# Nanobody substitutions against a Mytilus fatty-acid binding protein

The target is a cytosolic fatty-acid binding protein domain-containing protein from Mytilus, possibly just one domain of it.

Target sequence: MSSDEMKEKFEGKWKVYKSENLDEILKALEIGFPLRKIAAQFSPVHTITIDGRKINLIIEAGPKKKEEDFLLDAEVDKKTEDGRDGKCMTTYTDGVWTTLTTPNDTTKSAITVTRVIQGGDLVMTISRGDVTGKRIFKRT

Starting nanobody (VHH): QVQLVESGGGLVQPGRSLRLSCAASGYTGPIVRMAWYRQAPGKQRELVASIFGGGIIRYADSVKGRFTISRDNGKNTVYLQMNSLKPEDTAVYYCNVNGNSYWGQGTQVTVSS

The predicted pose of the binder on its target:
């Protein structure tokens, strides 16, 4: 039921057209300058494929391509962007797709990403500690 | 900003029960996970139990069947019911919201005969 709704709403290709507080959130994610430059210079395309509880995400920005897998309602091992070990939980509740990545190191704050469809656009909000950034996508 | 206040700890004999509570304030976004951790002297802080917004609950193997995590849906409060306490449960207990690196003072639980 919830995965069918999620597939209907989120599956497909999405291109970013607006970003808010991007550089600050990328710094908070401890993403290095080369990747931050690419993220600012290019308009990423997110390709989302949903099969049951499994979500595949392909991110393409200029010369870079990244692939991620998510499993709905299960906590899985995941490395953060800085290479540290953590756990990721993915949920879908009341139209909101949420991932929470919790580093195993309890001195580091978790990363929360929410994705929601608003007015036909995909609105992605990324938070770590007190820092929040946003990217807004059109379906392509 | 974020404030976490743990309470309910104490000194008890083995086999007894305690109920911990934690009030969280200063959050402006959604609370997607609430959890209890504990830290014994000389050891790293370890996860005891977690509860997610969708109702999914996880327990450390060492506390399964003895501890129950719950939250008040109308309040930012998480509870830990600790039954059949053992000396090895002795630790400072901390609550956590969304995996943040901000920690409260904790509440001491001591299980000793």
């Amino acid at each position: 039921m919830s995965s069918d709704e999620m597939k209907e709403k989120f599956e497909g290709k999405w291109k970013v057209y607006k970003s808010e507080n991007l550089d600050e959130i990328l710094k908070a994610l401890e993403i290095g300058f080369p990747l931050r430059k690419i993220a600012a210079q290019f308009s990423p395309v997110h390709t989302i494929t949903i099969d049951g509880r499994k979500i595949n995400l392909i991110i393409e920005a200029g010369p870079k391509k990244k692939e991620e897998d998510f499993l709905l309602d299960a906590e899985v091992d995941k490395k953060t962007e800085d290479g540290r070990d953590g756990k990721c939980m993915t949920t879908y509740t009341d139209g909101v797709w949420t991932t929470l990545t919790t580093p195993n190191d309890t001195t580091k704050s978790a990363i929360t990403v929410t994705r929601v469809i608003q007015g036909g656009d995909l609105v992605m909000t990324i938070s770590r500690g007190d820092v929040t950034g946003k990217r807004i996508f059109k379906r392509t | 900003q974020v404030q976490l206040v743990e309470s309910g700890g104490g000194l008890v004999q083995p086999g007894r029960s305690l109920r911990l509570s934690c009030a969280a304030s200063g959050y402006t976004g959604p609370i997607v996970r609430m959890a209890w951790y504990r830290q014994a002297p000389g050891k790293q802080r370890e996860l005891v139990a977690s509860i997610f917004g969708g109702g999914i609950i996880r327990y450390a193997d060492s506390v399964k069947g003895r501890f129950t995590i719950s939250r008040d849906n109308g309040k930012n409060t998480v509870y830990l019911q600790m039954n059949s306490l053992k000396p090895e449960d002795t630790a400072v207990y901390y609550c956590n919201v969304n995996g943040n690196s901000y920690w409260g003072q904790g509440t001491q639980v001591t299980v000793s005969s």

The site combines a strand surface around target Met89, Thr98 and Leu100, the acidic Asp73 and Glu75, and a loop from Thr106 to Ala110. The nanobody starts with CDR1 and CDR2 on the strands, while CDR3 and framework Tyr37 and Trp103 meet the loop. Numbering is sequential along each chain, not by an antibody scheme.

All structures and binding effects here come from a prediction model, and none is measured at the bench. Each candidate modifies the baseline, meaning the best nanobody so far, and its substitutions are dropped unless stated otherwise.

## Arg33 to Met and Ser101 to Thr

This pair is predicted to strengthen binding. Met33 rests on target Leu100 as arginine did, and an uncharged chain plausibly suits that leucine better. Thr101 keeps both hydrogen bonds to target Ser109 and adds contact with Thr107, although the framework loses some hold on target Thr106. Neither substitution can take sole credit, and both enter the baseline.

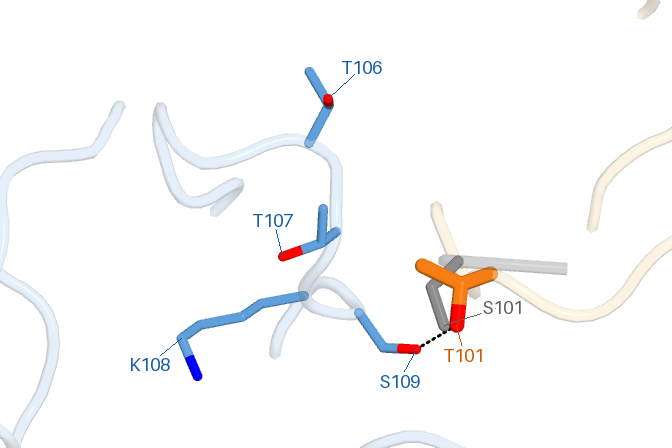
Ser101 to Thr, with the old side chain gray, the new one orange, and target Thr106 to Ser109 blue. Only one of the repeated predictions is pictured each time, with dashes for its possible hydrogen bonds; some don't hold up in repeat predictions, and the text doesn't count them.

## Gly54 to Ser and Gly99 to Tyr

Predicted binding is weaker. Ser54 reaches target Thr91 and Tyr99 lies against target Leu100, but the main-chain hydrogen bond between Gly99 and target Ala110 disappears. Glycine may allow a backbone shape that this bond needs.

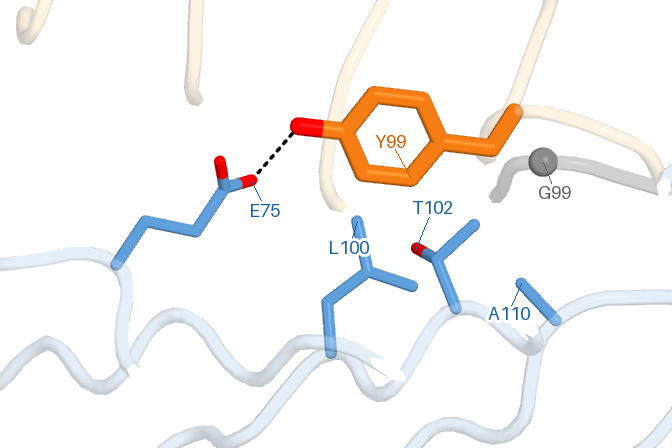
Gly99 to Tyr, near target Leu100, Thr102 and Ala110.

## Gly29 to Thr and Thr101 to His

Predicted binding is essentially unchanged, so the baseline stays. Position 29 gives up a backbone hydrogen bond to target Thr132. His101 keeps the bonds to target Ser109 but leaves Thr107 and Lys108. A new hydrogen bond from binder Tyr102 to target Asp130 may offset these losses.

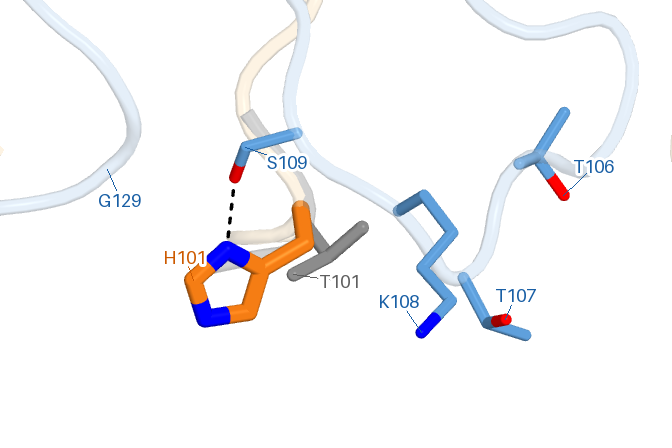
Thr101 to His, beside target Thr106 to Ser109 and Gly129.

## Asn100 to Ser and Thr101 to His

This candidate is less likely to bind, by the model. His101 behaves as before, while the shorter Ser100 loses asparagine's hydrogen bond to the backbone of target Gly129. That points to Ser100 as the cost, though histidine is never tested alone.

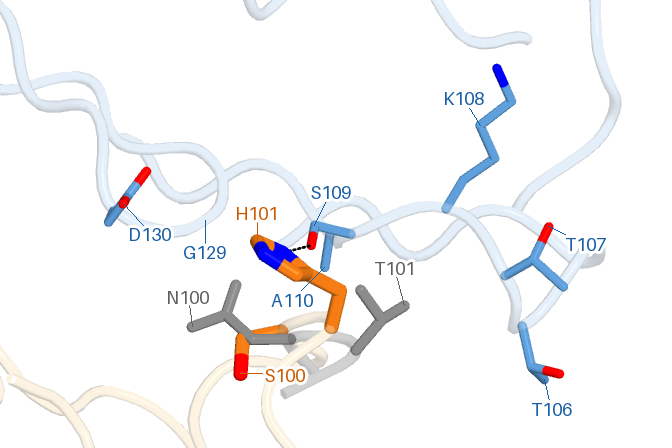
Asn100 to Ser and Thr101 to His, with target Thr106 to Ala110, Gly129 and Asp130.

## Gly53 to Ala and Asn98 to Asp

Together these are expected to hurt. Ala53 finds no stable partner, Asp98 loses asparagine's contact with target Thr112, and the nanobody shifts on the surface. A carboxylate may be poorly accommodated beside nonpolar target Leu100 and Ala110.

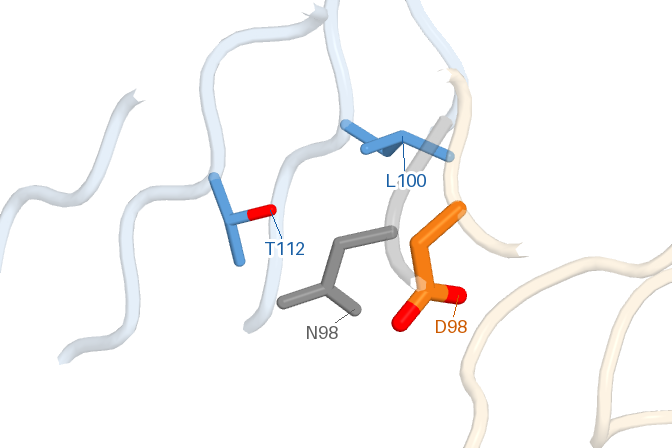
Asn98 to Asp, with target Leu100 and Thr112.

## Phe52 to Trp and Arg58 to Leu

Predicted binding is reduced. Trp52 covers target Met89 and Leu100 just as phenylalanine did, and Leu58 sits closer to target Glu75 and Met89 than arginine did. However, CDR1 loses contacts with target Leu100, Thr112 and Thr114, so closer CDR2 packing may come at its expense.

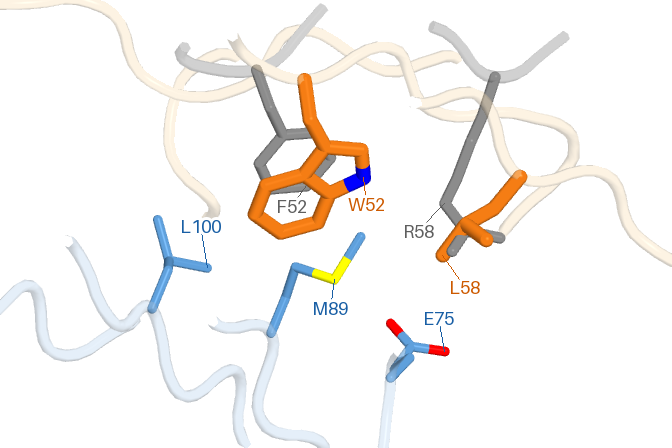
Phe52 to Trp and Arg58 to Leu, with target Glu75, Met89 and Leu100.

## Ile56 to Leu and Arg58 to Tyr

The model predicts weaker binding. Position 56 moves from target Asp73 to Met89, and Tyr58 lacks even arginine's glancing contact with target Glu75. Removing a positive charge near this acidic patch is a possible cause.

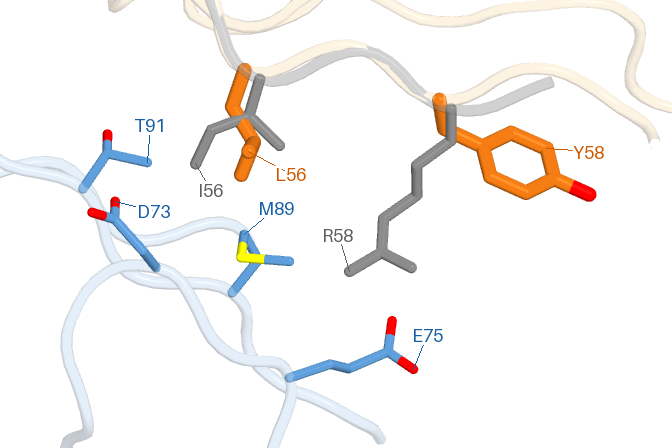
Ile56 to Leu and Arg58 to Tyr, with target Asp73, Glu75, Met89 and Thr91.

## Asn98 to Asp and Gly99 to Ser

Predicted binding is far weaker. In the baseline, Asn98 touches target Thr112 and Gly99 bonds to target Ala110. The model cannot place this candidate reliably, so disruption of that backbone pairing is only an inference.

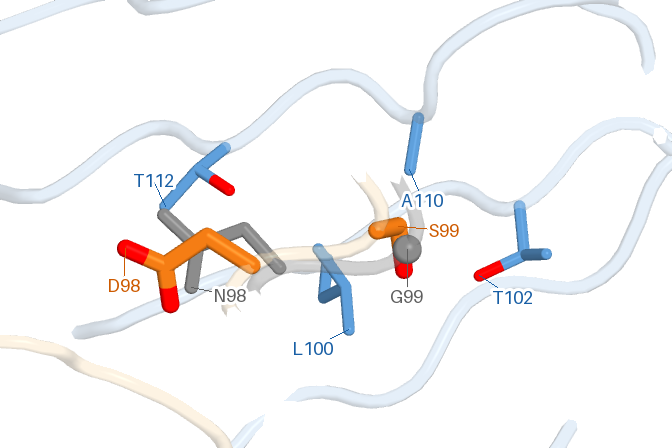
Asn98 to Asp and Gly99 to Ser, with target Leu100, Ala110 and Thr112.

## Arg58 to His and Tyr102 to Leu

These substitutions are predicted to weaken binding. His58 only grazes target Glu75, and Leu102 loses tyrosine's contact with target Gly129. Binder Asn98 and Asn100 also lose packing, which suggests a loosening along CDR3.

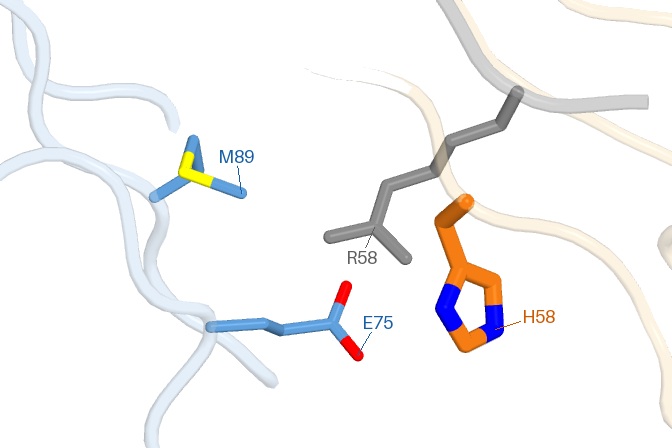
Arg58 to His, with target Glu75 and Met89.

## Val32 to Phe and Thr101 to Ala

Predicted binding is improved. Phe32 trades valine's contact with target Leu100 for Thr114 while keeping Thr98 and Thr112. Threonine methyl groups can offer a ring a partly nonpolar surface.

Ala101 loses the side-chain hydrogen bond to target Ser109 but keeps the backbone one and fits against Thr107 to Ser109. Binder Tyr37 and Trp103 recover their hold on target Thr106. Either substitution could drive the gain, and both join the baseline.

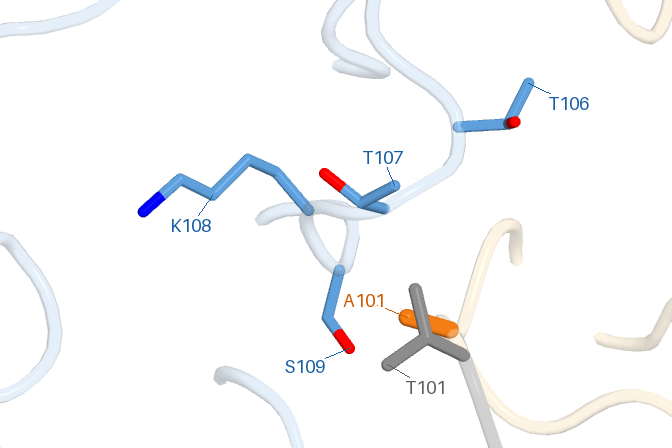
Thr101 to Ala, beside target Thr106 to Ser109.

## Phe32 to Tyr and Phe52 to Leu

By the model, this candidate is far less likely to bind. It adds a hydroxyl to the ring on the target's threonines and removes the ring on target Met89. No dependable complex emerges to show which matters more.

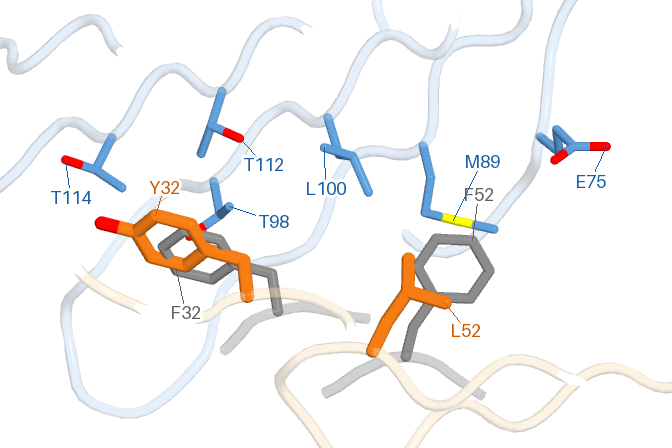
Phe32 to Tyr and Phe52 to Leu, with target Met89, Thr98, Thr112 and Thr114.

## Phe32 to Leu and Phe52 to Arg

Predicted binding drops sharply. Both rings are gone, and a charge replaces the one that lay on target Met89. That is plausibly a poor match, but the placement is too uncertain to read new contacts.

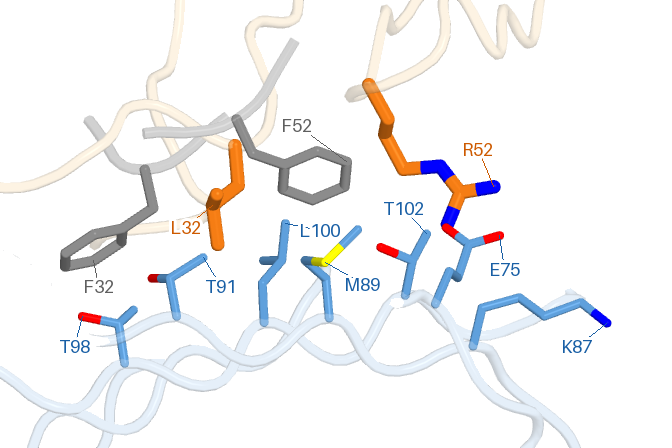
Phe32 to Leu and Phe52 to Arg, with target Met89, Thr91, Thr98 and Leu100.

## Asn98 to Thr and Gly99 to Phe

This pair is expected to hurt badly. Asn98 only brushes the target in this baseline, whereas Gly99 still bonds to target Ala110. A bulky ring may obstruct that pairing, though there is no trustworthy structure to confirm it.

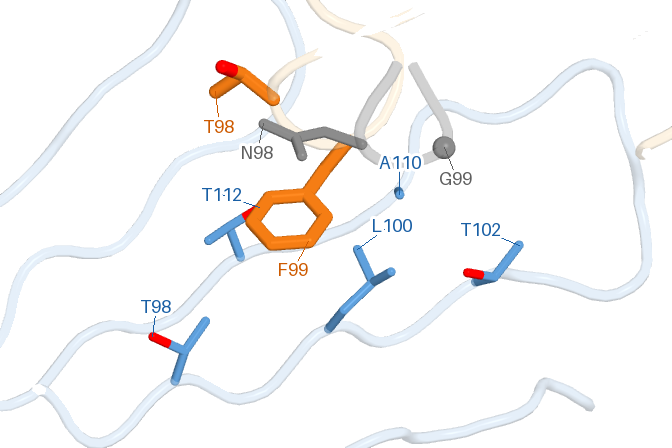
Asn98 to Thr and Gly99 to Phe, with target Leu100, Thr102, Ala110 and Thr112.

## Phe32 to Ile and Ala101 to Ser

Predicted binding is reduced. Ile32 reaches target Leu100 in place of Thr114, and Ser101 restores the side-chain hydrogen bond to target Ser109. An extra hydrogen bond therefore does not guarantee a better prediction, and the contacts leave the cause unclear.

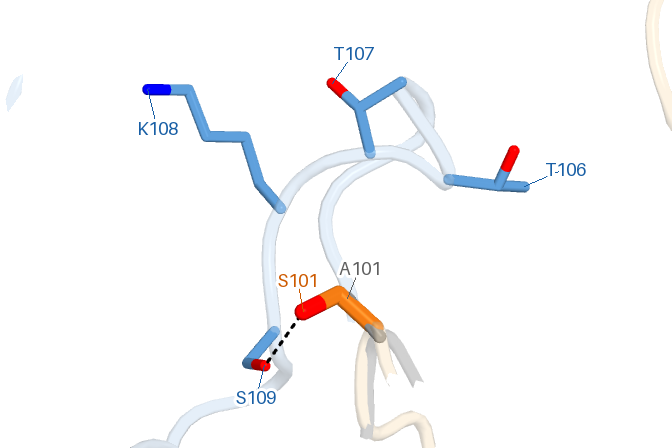
Ala101 to Ser, beside target Thr106 to Ser109.

## Phe32 to Thr and Tyr102 to Val

Predicted binding is about the same, and the baseline stands. Thr32 touches target Leu100 instead of the three threonines, while position 102 has no lasting contact before or after. The contacts do not explain why losing the ring is tolerated here.

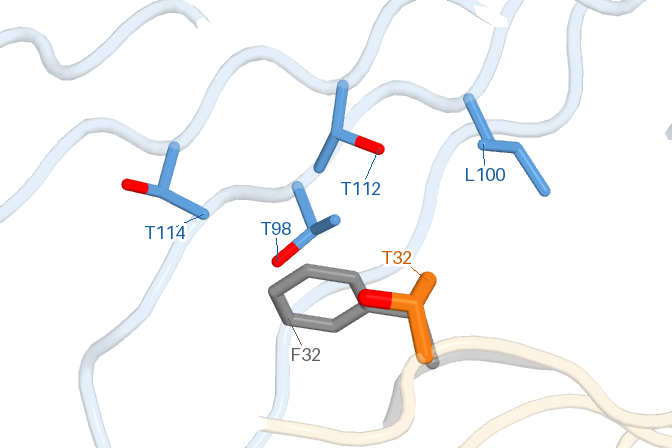
Phe32 to Thr, with target Thr98, Leu100, Thr112 and Thr114.

## Gly53 to Ala and Asn98 to Ala

The model predicts much weaker binding. Neither position has much target contact before or after. Yet binder Phe32 slides from target Thr112 and Thr114 to Thr91 and Leu100, and binder Ala101 leaves target Thr107. Gly53, Asn98 or both may help shape the binding loops.

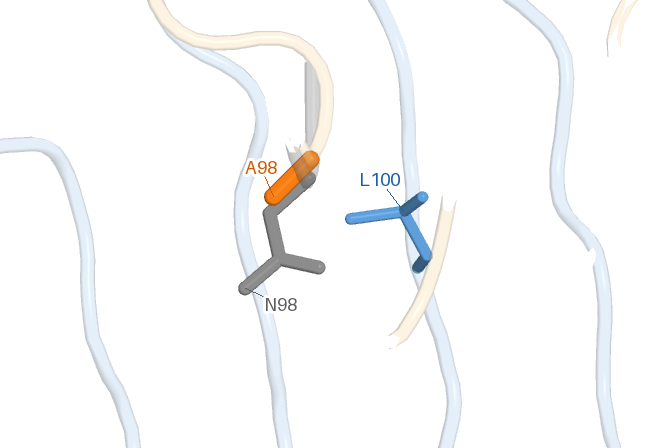
Asn98 to Ala, with target Leu100.

## Phe32 to Tyr and Gly99 to Glu

This combination is predicted to weaken binding greatly. It alters both the ring on the target's threonines and the glycine paired with target Ala110. The model settles on no reliable arrangement, and the two effects cannot be separated.

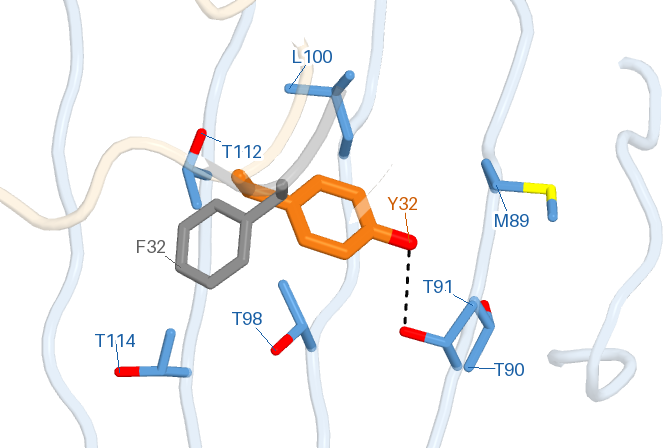
Phe32 to Tyr, with target Thr98, Leu100, Thr112 and Thr114.

## The design with Phe32, Met33 and Ala101

The best design carries Val32 to Phe, Arg33 to Met and Ser101 to Ala, the last by way of threonine. Its predicted binding is far stronger than that of the starting nanobody, with moderate confidence in the modelled interface.

Final sequence: QVQLVESGGGLVQPGRSLRLSCAASGYTGPIFMMAWYRQAPGKQRELVASIFGGGIIRYADSVKGRFTISRDNGKNTVYLQMNSLKPEDTAVYYCNVNGNAYWGQGTQVTVSS

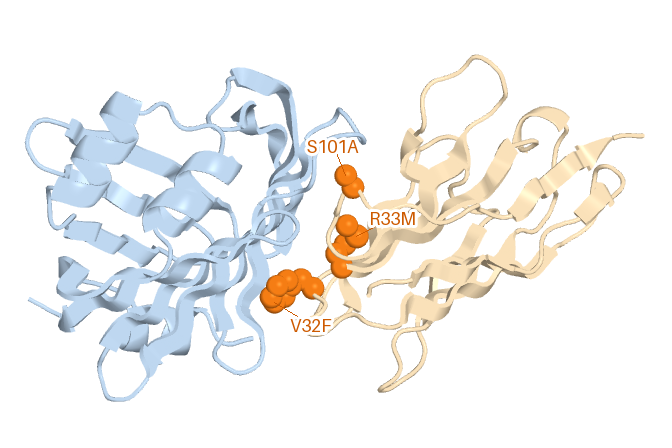
The final complex, with the target pale blue, the binder pale orange and the side chains that differ from the start as orange spheres.

## What this target wants from a binder

On the strands, the predictions favor nonpolar side chains: Phe32 on target Thr98, Thr112 and Thr114, Met33 on target Leu100, and Phe52 on target Met89. The ring at 32 is not indispensable, since a candidate with threonine does about as well. They also favor keeping Ile56 and Arg58 near target Asp73 and Glu75.

Along the target loop, they favor small residues making backbone hydrogen bonds: Gly99 to target Ala110 and Ala101 to target Ser109. Framework Tyr37 and Trp103 add aromatic contact with target Thr106.

The changes to avoid are replacements of binder Gly99, Asn98, Gly53, Phe52 or Arg58, and tyrosine at 32. Every candidate with one of these has weaker predicted binding, although each comes with a second substitution, so no single one is shown to be responsible.